# Fitting an antibody to AF_0905

How can an antibody cover exposed hydrophobic side chains when charged groups, which are costly to pull away from water, lie all around them? That is the problem at this site on the UPF0292 protein AF_0905 from Archaeoglobus fulgidus.

Target: MEDYKPFFEAIDELKEKSENGWVVVVEGKKDVRSLRAIGVSGEIVVFTGYASTADTLKDRKVIILTDSDAKGMEIEKGLVEALKTYGKIPDVEIKRKIFSNVRKEISKVEEISAFYEKISGIEL

Starting antibody Fv: VH: EVQLVQSGAEVKKPGSSVKVSCKASGYTFTEHHISWVRQAPGQGLEWMGRIIPIYGHAYYAQKFQGRVTITADESTSTAYMELSSLRSEDTAVYYCAREGFYGQDWYFDYWGQGTLVTVSS VL: NFMLTQPHSVSESPGKTVTISCTRSSGSIDDDYVKWYQQRPGSAPTTVIYEDNQRPSGVPDRFSGSIDSSSNSASLTISGLKTEDEADYYCQSYDSSLSGRVFGGGTKLTVL

Modelled complex:
Amino acid sequence: MEDYKPFFEAIDELKEKSENGWVVVVEGKKDVRSLRAIGVSGEIVVFTGYASTADTLKDRKVIILTDSDAKGMEIEKGLVEALKTYGKIPDVEIKRKIFSNVRKEISKVEEISAFYEKISGIEL
Amino acid sequence: EVQLVQSGAEVKKPGSSVKVSCKASGYTFTEHHISWVRQAPGQGLEWMGRIIPIYGHAYYAQKFQGRVTITADESTSTAYMELSSLRSEDTAVYYCAREGFYGQDWYFDYWGQGTLVTVSS
Amino acid sequence: NFMLTQPHSVSESPGKTVTISCTRSSGSIDDDYVKWYQQRPGSAPTTVIYEDNQRPSGVPDRFSGSIDSSSNSASLTISGLKTEDEADYYCQSYDSSLSGRVFGGGTKLTVL
Repeated sequence: MEDYKPFFEAIDELKEKSENGWVVVVEGKKDVRSLRAIGVSGEIVVFTGYASTADTLKDRKVIILTDSDAKGMEIEKGLVEALKTYGKIPDVEIKRKIFSNVRKEISKVEEISAFYEKISGIEL
Repeated sequence: EVQLVQSGAEVKKPGSSVKVSCKASGYTFTEHHISWVRQAPGQGLEWMGRIIPIYGHAYYAQKFQGRVTITADESTSTAYMELSSLRSEDTAVYYCAREGFYGQDWYFDYWGQGTLVTVSS
Repeated sequence: NFMLTQPHSVSESPGKTVTISCTRSSGSIDDDYVKWYQQRPGSAPTTVIYEDNQRPSGVPDRFSGSIDSSSNSASLTISGLKTEDEADYYCQSYDSSLSGRVFGGGTKLTVL
């Protein structure tokens, strides 16, 4: 369990920020389901394109939680630039914390709930 | 009403460069990616690279790394592809294509009409 | 990186069913979604399948896509073949390790 402590701490931070009005951006509806299963309770927005997604979020506190692969990084970088035009700096560090010690096992947000259940023994 | 309109056909000598333009209309230019794909006569489609206009960063296929430069100008909603050190095997139709995001996937949802580049001595 | 291998050509009679394969050389076909494009002579390609098995609006339901993880391949199936289906067909996938797009070699469909 020590190898997964940073993962669980990052998940707790995500849930706390979500409860406190931070909006989480994901790539698709399977990601939404995965995050709901682990207890992320706040608003989750699905990416639809850079300009449209950023416009929806321009007055919000934002966590970008796209997949930890090249495609997810591309979306993240484009969204950061789009939000910058509104003077907003989204949180991209929670994603890093979640995946940094589990990248060999999972790389997609939709995999988080099953992985969480596997390593915690908690039935979700 | 999404349109991608490319610059006209070109005839080039070996060792020179070509720059093809792709003017986008009917959507917010920074919403999507633009890819460049070529097709030599009688051959298949070959991906060359793409740009994320809002980010201003281009990604290139390994085969073209060092010879291709892809840029975008937001103010004119135009993408450009420049291929240098041309050889006869670079003779092809060059397409720009928009990458739209639907469901959980990017795909080439709109294509330009193609630009024939002929490289001959 | 990887290659996507398609048969060079396939043919079948009107009203019949054809399946075009797309085999991934290394890594898993399940790593990213497969798209299929149709290209008629002298025209730019158009999309017939995205997200492995989804059809864009306006694409008839006789076009279908599938994945076979055991053979590391994707397939495009066209039922009720029509003469207008005669075209070149390309599969395409994303190489996440290189931020790249990979096309298959293409398949010429002849409808006789």

Every structure and binding change here is computed, not measured. Residues are numbered sequentially along each chain, without an antibody numbering scheme.

## Heavy-chain Y55->A

Q: In CDR-H2, Y55 rests against target K77. Is predicted binding lower or higher with alanine?

A: Neither; essentially the same. Alanine still reaches K77, so the ring seems dispensable. The starting design remains the running best.

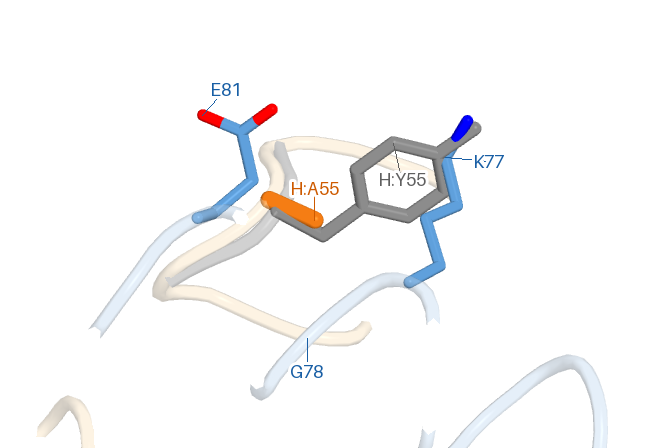
Heavy-chain Y55->A beside target K77, G78 and E81, with the old side chain gray, the new one orange and target residues blue. Only one of the repeated predictions is pictured each time, with dashes for its possible hydrogen bonds; some don't hold up in repeat predictions, and the text doesn't count them.

## Heavy-chain I54->V and W106->A

Q: I54 in CDR-H2 touches target Y50, G78, E81 and A82; W106 in CDR-H3 touches target F47, Y50, K71 and I75. Does shrinking both cost us anything?

A: Yes, much predicted binding is lost, and neither mutation stays. No reliable bound arrangement emerges. Lost hydrophobic packing is a plausible cause, though we cannot divide the blame.

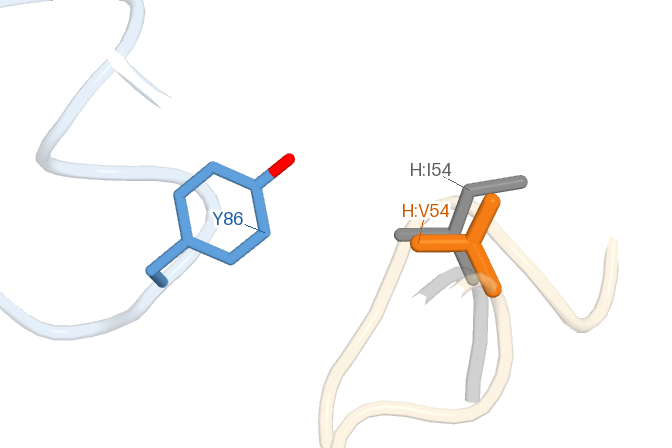
Heavy-chain I54->V near target Y86, with the previous binder overlaid on the new pose.

## Heavy-chain Q104->K and light-chain R101->W

Q: Q104 in CDR-H3 lies against target G28, while R101 in CDR-L3 makes no consistent target contact. What is the net effect of replacing both?

A: A large predicted gain, making this mutant the running best. K104 touches target E27 and G28 and forms salt bridges with D31, D67 and E110; W101 still lacks a steady partner. Lysine suits that acidic patch, but the bridges need not explain the gain: the tryptophan could act indirectly.

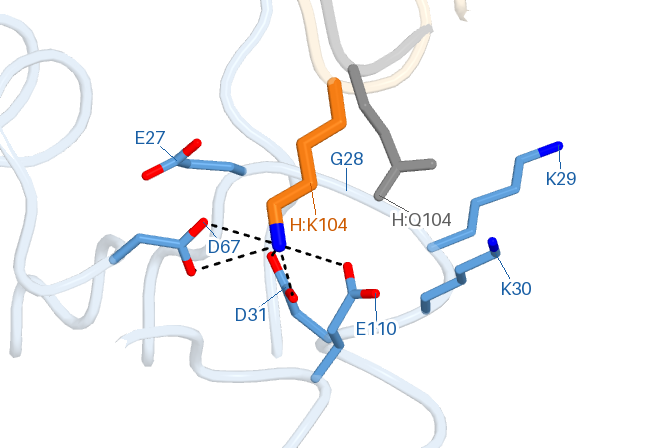
Heavy-chain Q104->K among target E27, G28, D31, D67 and E110.

## Heavy-chain I52->S

Q: I52 in CDR-H2 leans on target E74. Is predicted binding lower or higher with serine?

A: Far lower, so isoleucine stays. The antibody cannot be placed with confidence, perhaps because small, unbranched serine leaves a gap.

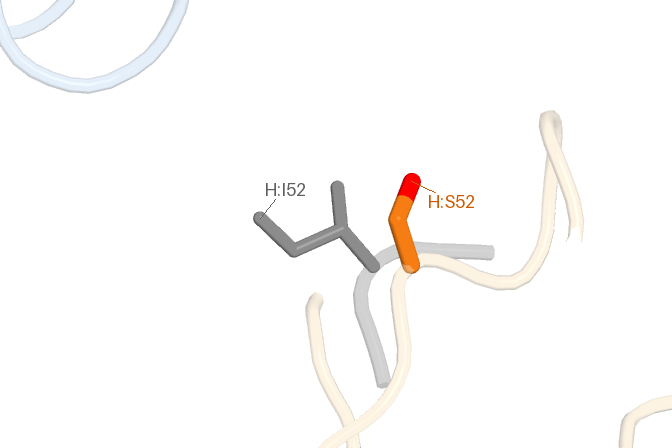
Heavy-chain I52->S, with the previous binder overlaid on the new pose and no target residue near enough to draw.

## Heavy-chain E31->N and G103->H

Q: E31 in CDR-H1 hydrogen-bonds to the backbone of target Y50, A51 and S52; G103 in CDR-H3 grazes target E27 and G28. Do these mutations cost us binding?

A: No cost; predicted binding holds, and the running best stands. N31 keeps those hydrogen bonds, suggesting that they need no negative charge. H103 finds no lasting contact.

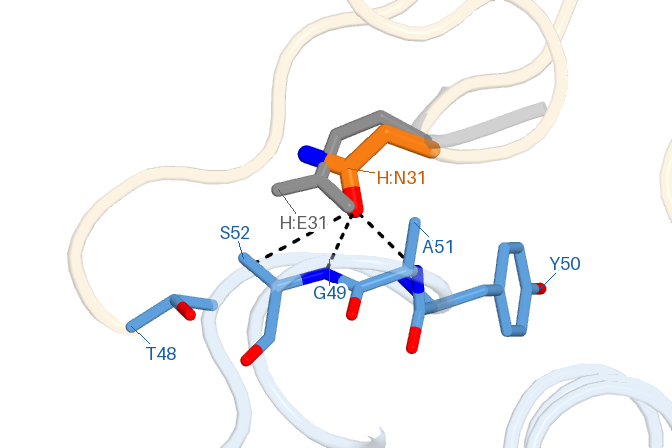
Heavy-chain E31->N beside target G49, Y50, A51 and S52.

## Heavy-chain W106->M

Q: W106 now covers target F47, Y50 and I75. What is the net effect of methionine here?

A: A large predicted loss, with no dependable pose, so we keep tryptophan. Flexible methionine is hydrophobic too, but probably cannot cover this patch as a broad, rigid ring does.

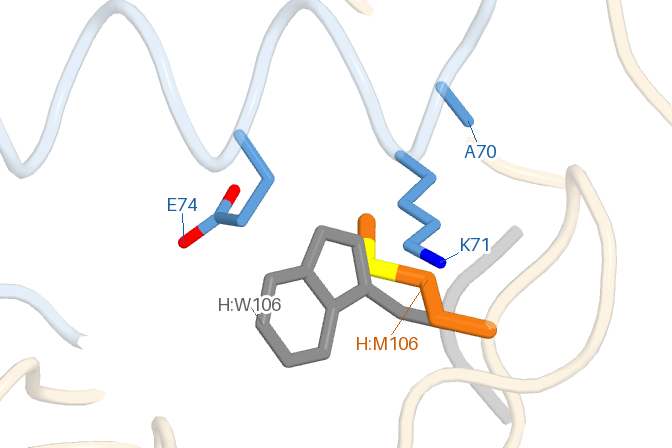
Heavy-chain W106->M near target A70, K71 and E74, with the previous binder overlaid on the new pose.

## Heavy-chain E31->Q and I54->V

Q: E31 bonds to the target backbone from Y50 to S52, and I54 meets target Y50, G78 and A82. Is predicted binding lower or higher after both mutations?

A: Far lower, and both are dropped. The antibody sits differently, with Q31 against target K77 and V54 against target V80. Valine has now appeared in two large losses, which casts suspicion on it, but neither mutant isolates it.

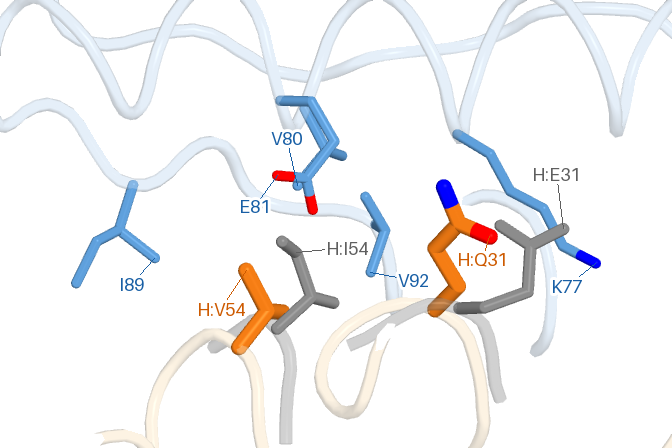
Heavy-chain E31->Q and I54->V near target K77, V80 and E81, with the previous binder overlaid on the new pose.

## Light-chain D32->F

Q: D32 in CDR-L1 forms a salt bridge with target K71. Does phenylalanine cost us anything?

A: Yes, predicted binding falls sharply, so aspartate stays. The pose becomes uncertain; a bulky, uncharged ring probably fits this polar spot poorly.

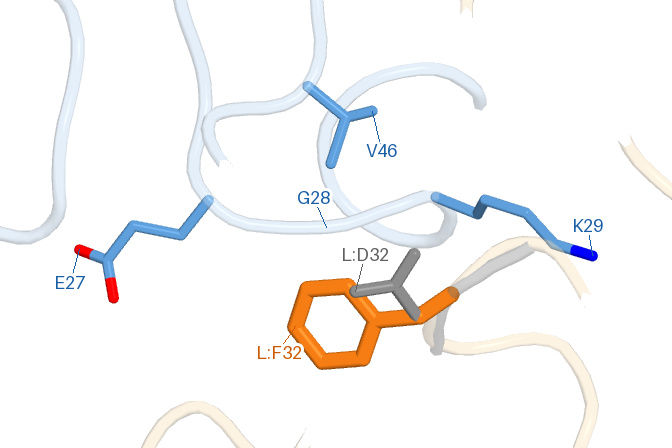
Light-chain D32->F near target E27, G28, K29 and V46, with the previous binder overlaid on the new pose.

## Heavy-chain E31->D and F101->Y

Q: E31 holds the target backbone from Y50 to S52, while F101 in CDR-H3 contacts target E27, F47 and I75. What is the net effect of shortening one and adding a hydroxyl to the other?

A: A predicted gain, and both join the running best. D31 preserves the hydrogen bonds, while Y101 keeps F47 and I75 and bonds to the backbone of E27. That added bond or the less flexible acid could be responsible.

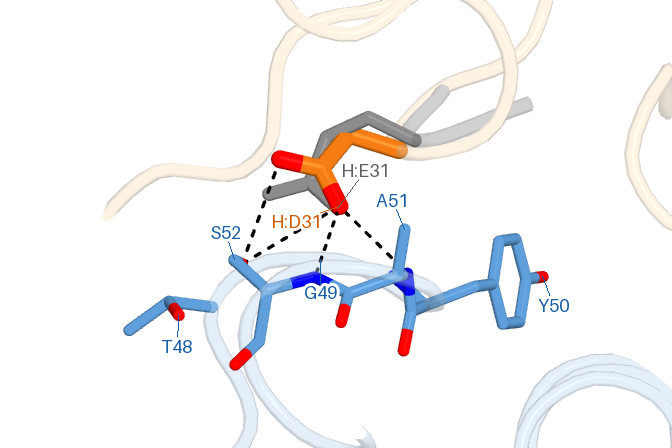
Heavy-chain E31->D beside target G49, Y50, A51 and S52.

## Heavy-chain H32->D and D105->W

Q: H32 in CDR-H1 hydrogen-bonds to the backbone of target T48; D105 in CDR-H3 brushes target K71. Is predicted binding lower or higher for this mutant?

A: Neither, so the running best stands. Heavy-chain D32 loses the T48 bond, while W105 settles against K71. The two effects may cancel, or both may be small.

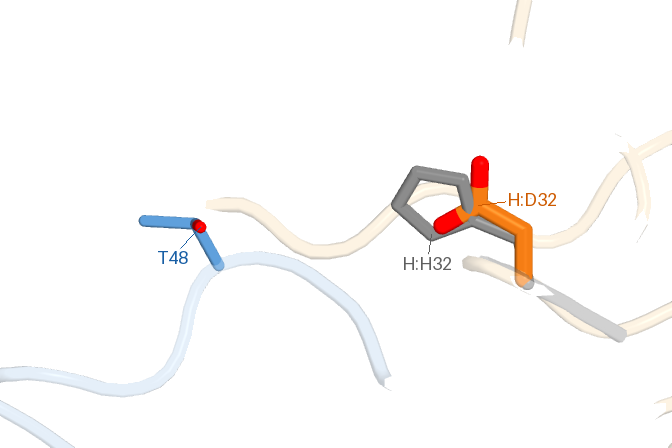
Heavy-chain H32->D beside target T48.

## Heavy-chain T30->S

Q: T30 in CDR-H1 only skims target Y50 and A51. Does removing its methyl group cost us binding?

A: No cost is predicted, and threonine stays. Serine makes the same glancing contacts, so the methyl probably contributes little. Elsewhere, light-chain D32 loses its bridge to target K71 without evident penalty.

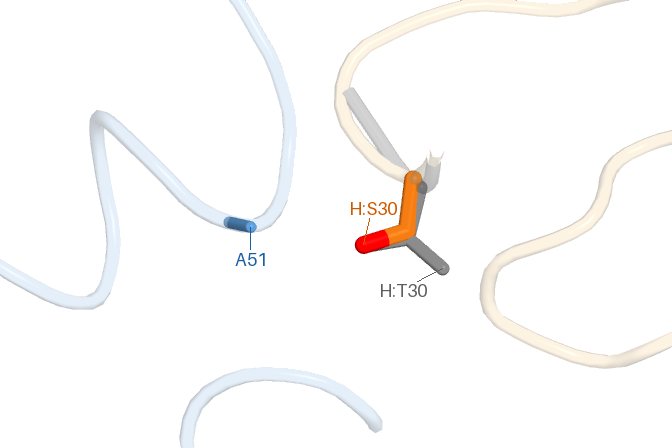
Heavy-chain T30->S beside target A51.

## Heavy-chain I52->T

Q: I52 now touches target Y50 and E74. What is the net effect of threonine?

A: Essentially none is predicted, and we retain isoleucine. T52 keeps only the Y50 contact. Unlike serine, tried in an earlier background, threonine shares isoleucine's branched beta carbon, which may supply enough bulk.

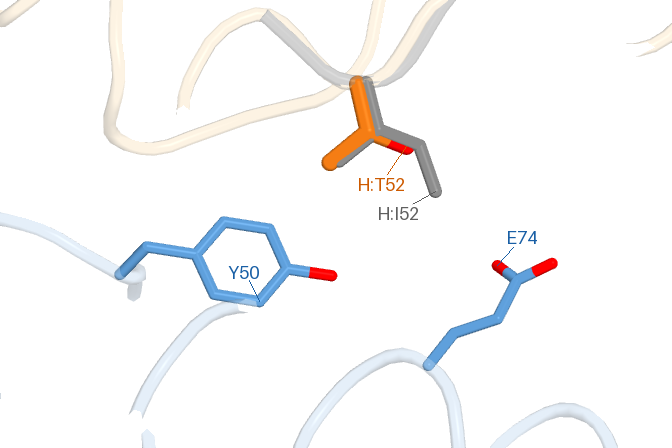
Heavy-chain I52->T beside target Y50 and E74.

## Heavy-chain H32->Y and H57->E

Q: H32 bonds to the backbone of target T48, while H57 in CDR-H2 has no regular target partner. Is predicted binding lower or higher after replacing both?

A: Higher, and this mutant becomes the running best. Y32 preserves the backbone bond, and E57 forms a salt bridge with target K77. The new charge pair plausibly helps, although tyrosine may contribute too.

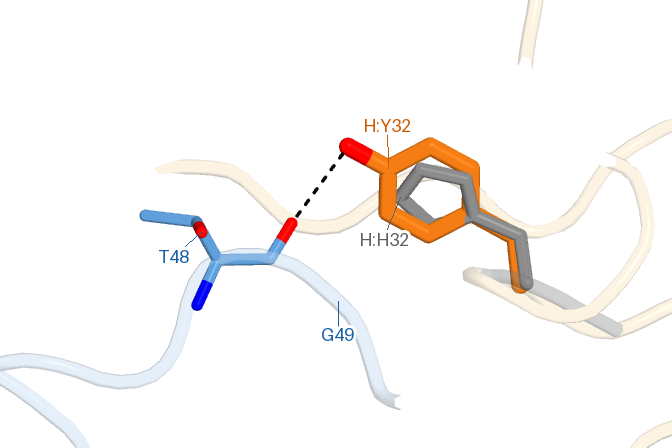
Heavy-chain H32->Y beside target T48 and G49.

## Heavy-chain K104->N

Q: K104 touches target E27 and pairs with target D31, D67 and E110. Does neutral asparagine cost us anything?

A: No cost; predicted binding holds, and the running best keeps lysine. N104 trades the salt bridges for a hydrogen bond to the backbone of target K29. Perhaps those bridges barely repay the cost of shedding water.

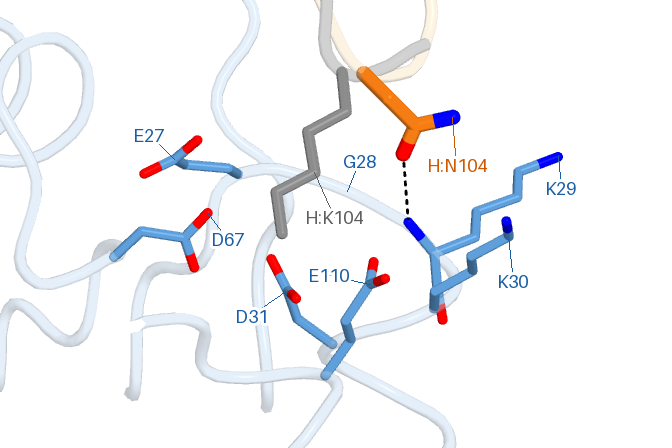
Heavy-chain K104->N among target E27, K29, D31, D67 and E110.

## What the predictions favor

The overall best combines heavy-chain E31->D, H32->Y, H57->E, F101->Y and Q104->K with light-chain R101->W. It is predicted to bind far better than the start.

Its sequence: VH: EVQLVQSGAEVKKPGSSVKVSCKASGYTFTDYHISWVRQAPGQGLEWMGRIIPIYGEAYYAQKFQGRVTITADESTSTAYMELSSLRSEDTAVYYCAREGYYGKDWYFDYWGQGTLVTVSS VL: NFMLTQPHSVSESPGKTVTISCTRSSGSIDDDYVKWYQQRPGSAPTTVIYEDNQRPSGVPDRFSGSIDSSSNSASLTISGLKTEDEADYYCQSYDSSLSGWVFGGGTKLTVL

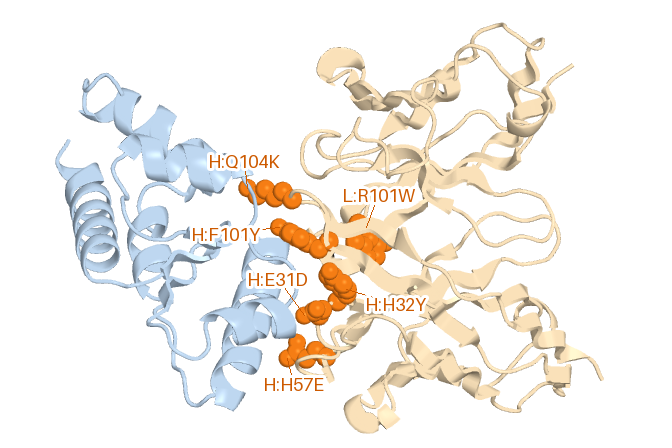
The whole final complex, with the target pale blue, the binder pale orange and side chains that differ from the start as orange spheres.

The predictions favor a hydrophobic center with polar partners around it. On the heavy chain, that means aromatic W106 and Y101 over target F47 and I75, with I54 and a branched residue at 52 against target Y50.

Around this center, they favor a hydrogen-bond acceptor such as aspartate at heavy-chain 31, tyrosine or histidine at heavy-chain 32, and acids at heavy-chain 57 and light-chain 32 facing target K77 and K71. Heavy-chain 104 accepts lysine or asparagine; light-chain W101 accompanies the large gain, though no contact explains its role. Heavy-chain H33 meets target Y50, and heavy-chain R50 and light-chain Y94 meet target E74, but their importance is untested.

The predictions disfavor methionine at heavy-chain 106, serine at heavy-chain 52, phenylalanine at light-chain 32, and heavy-chain I54->V paired with either W106->A or E31->Q.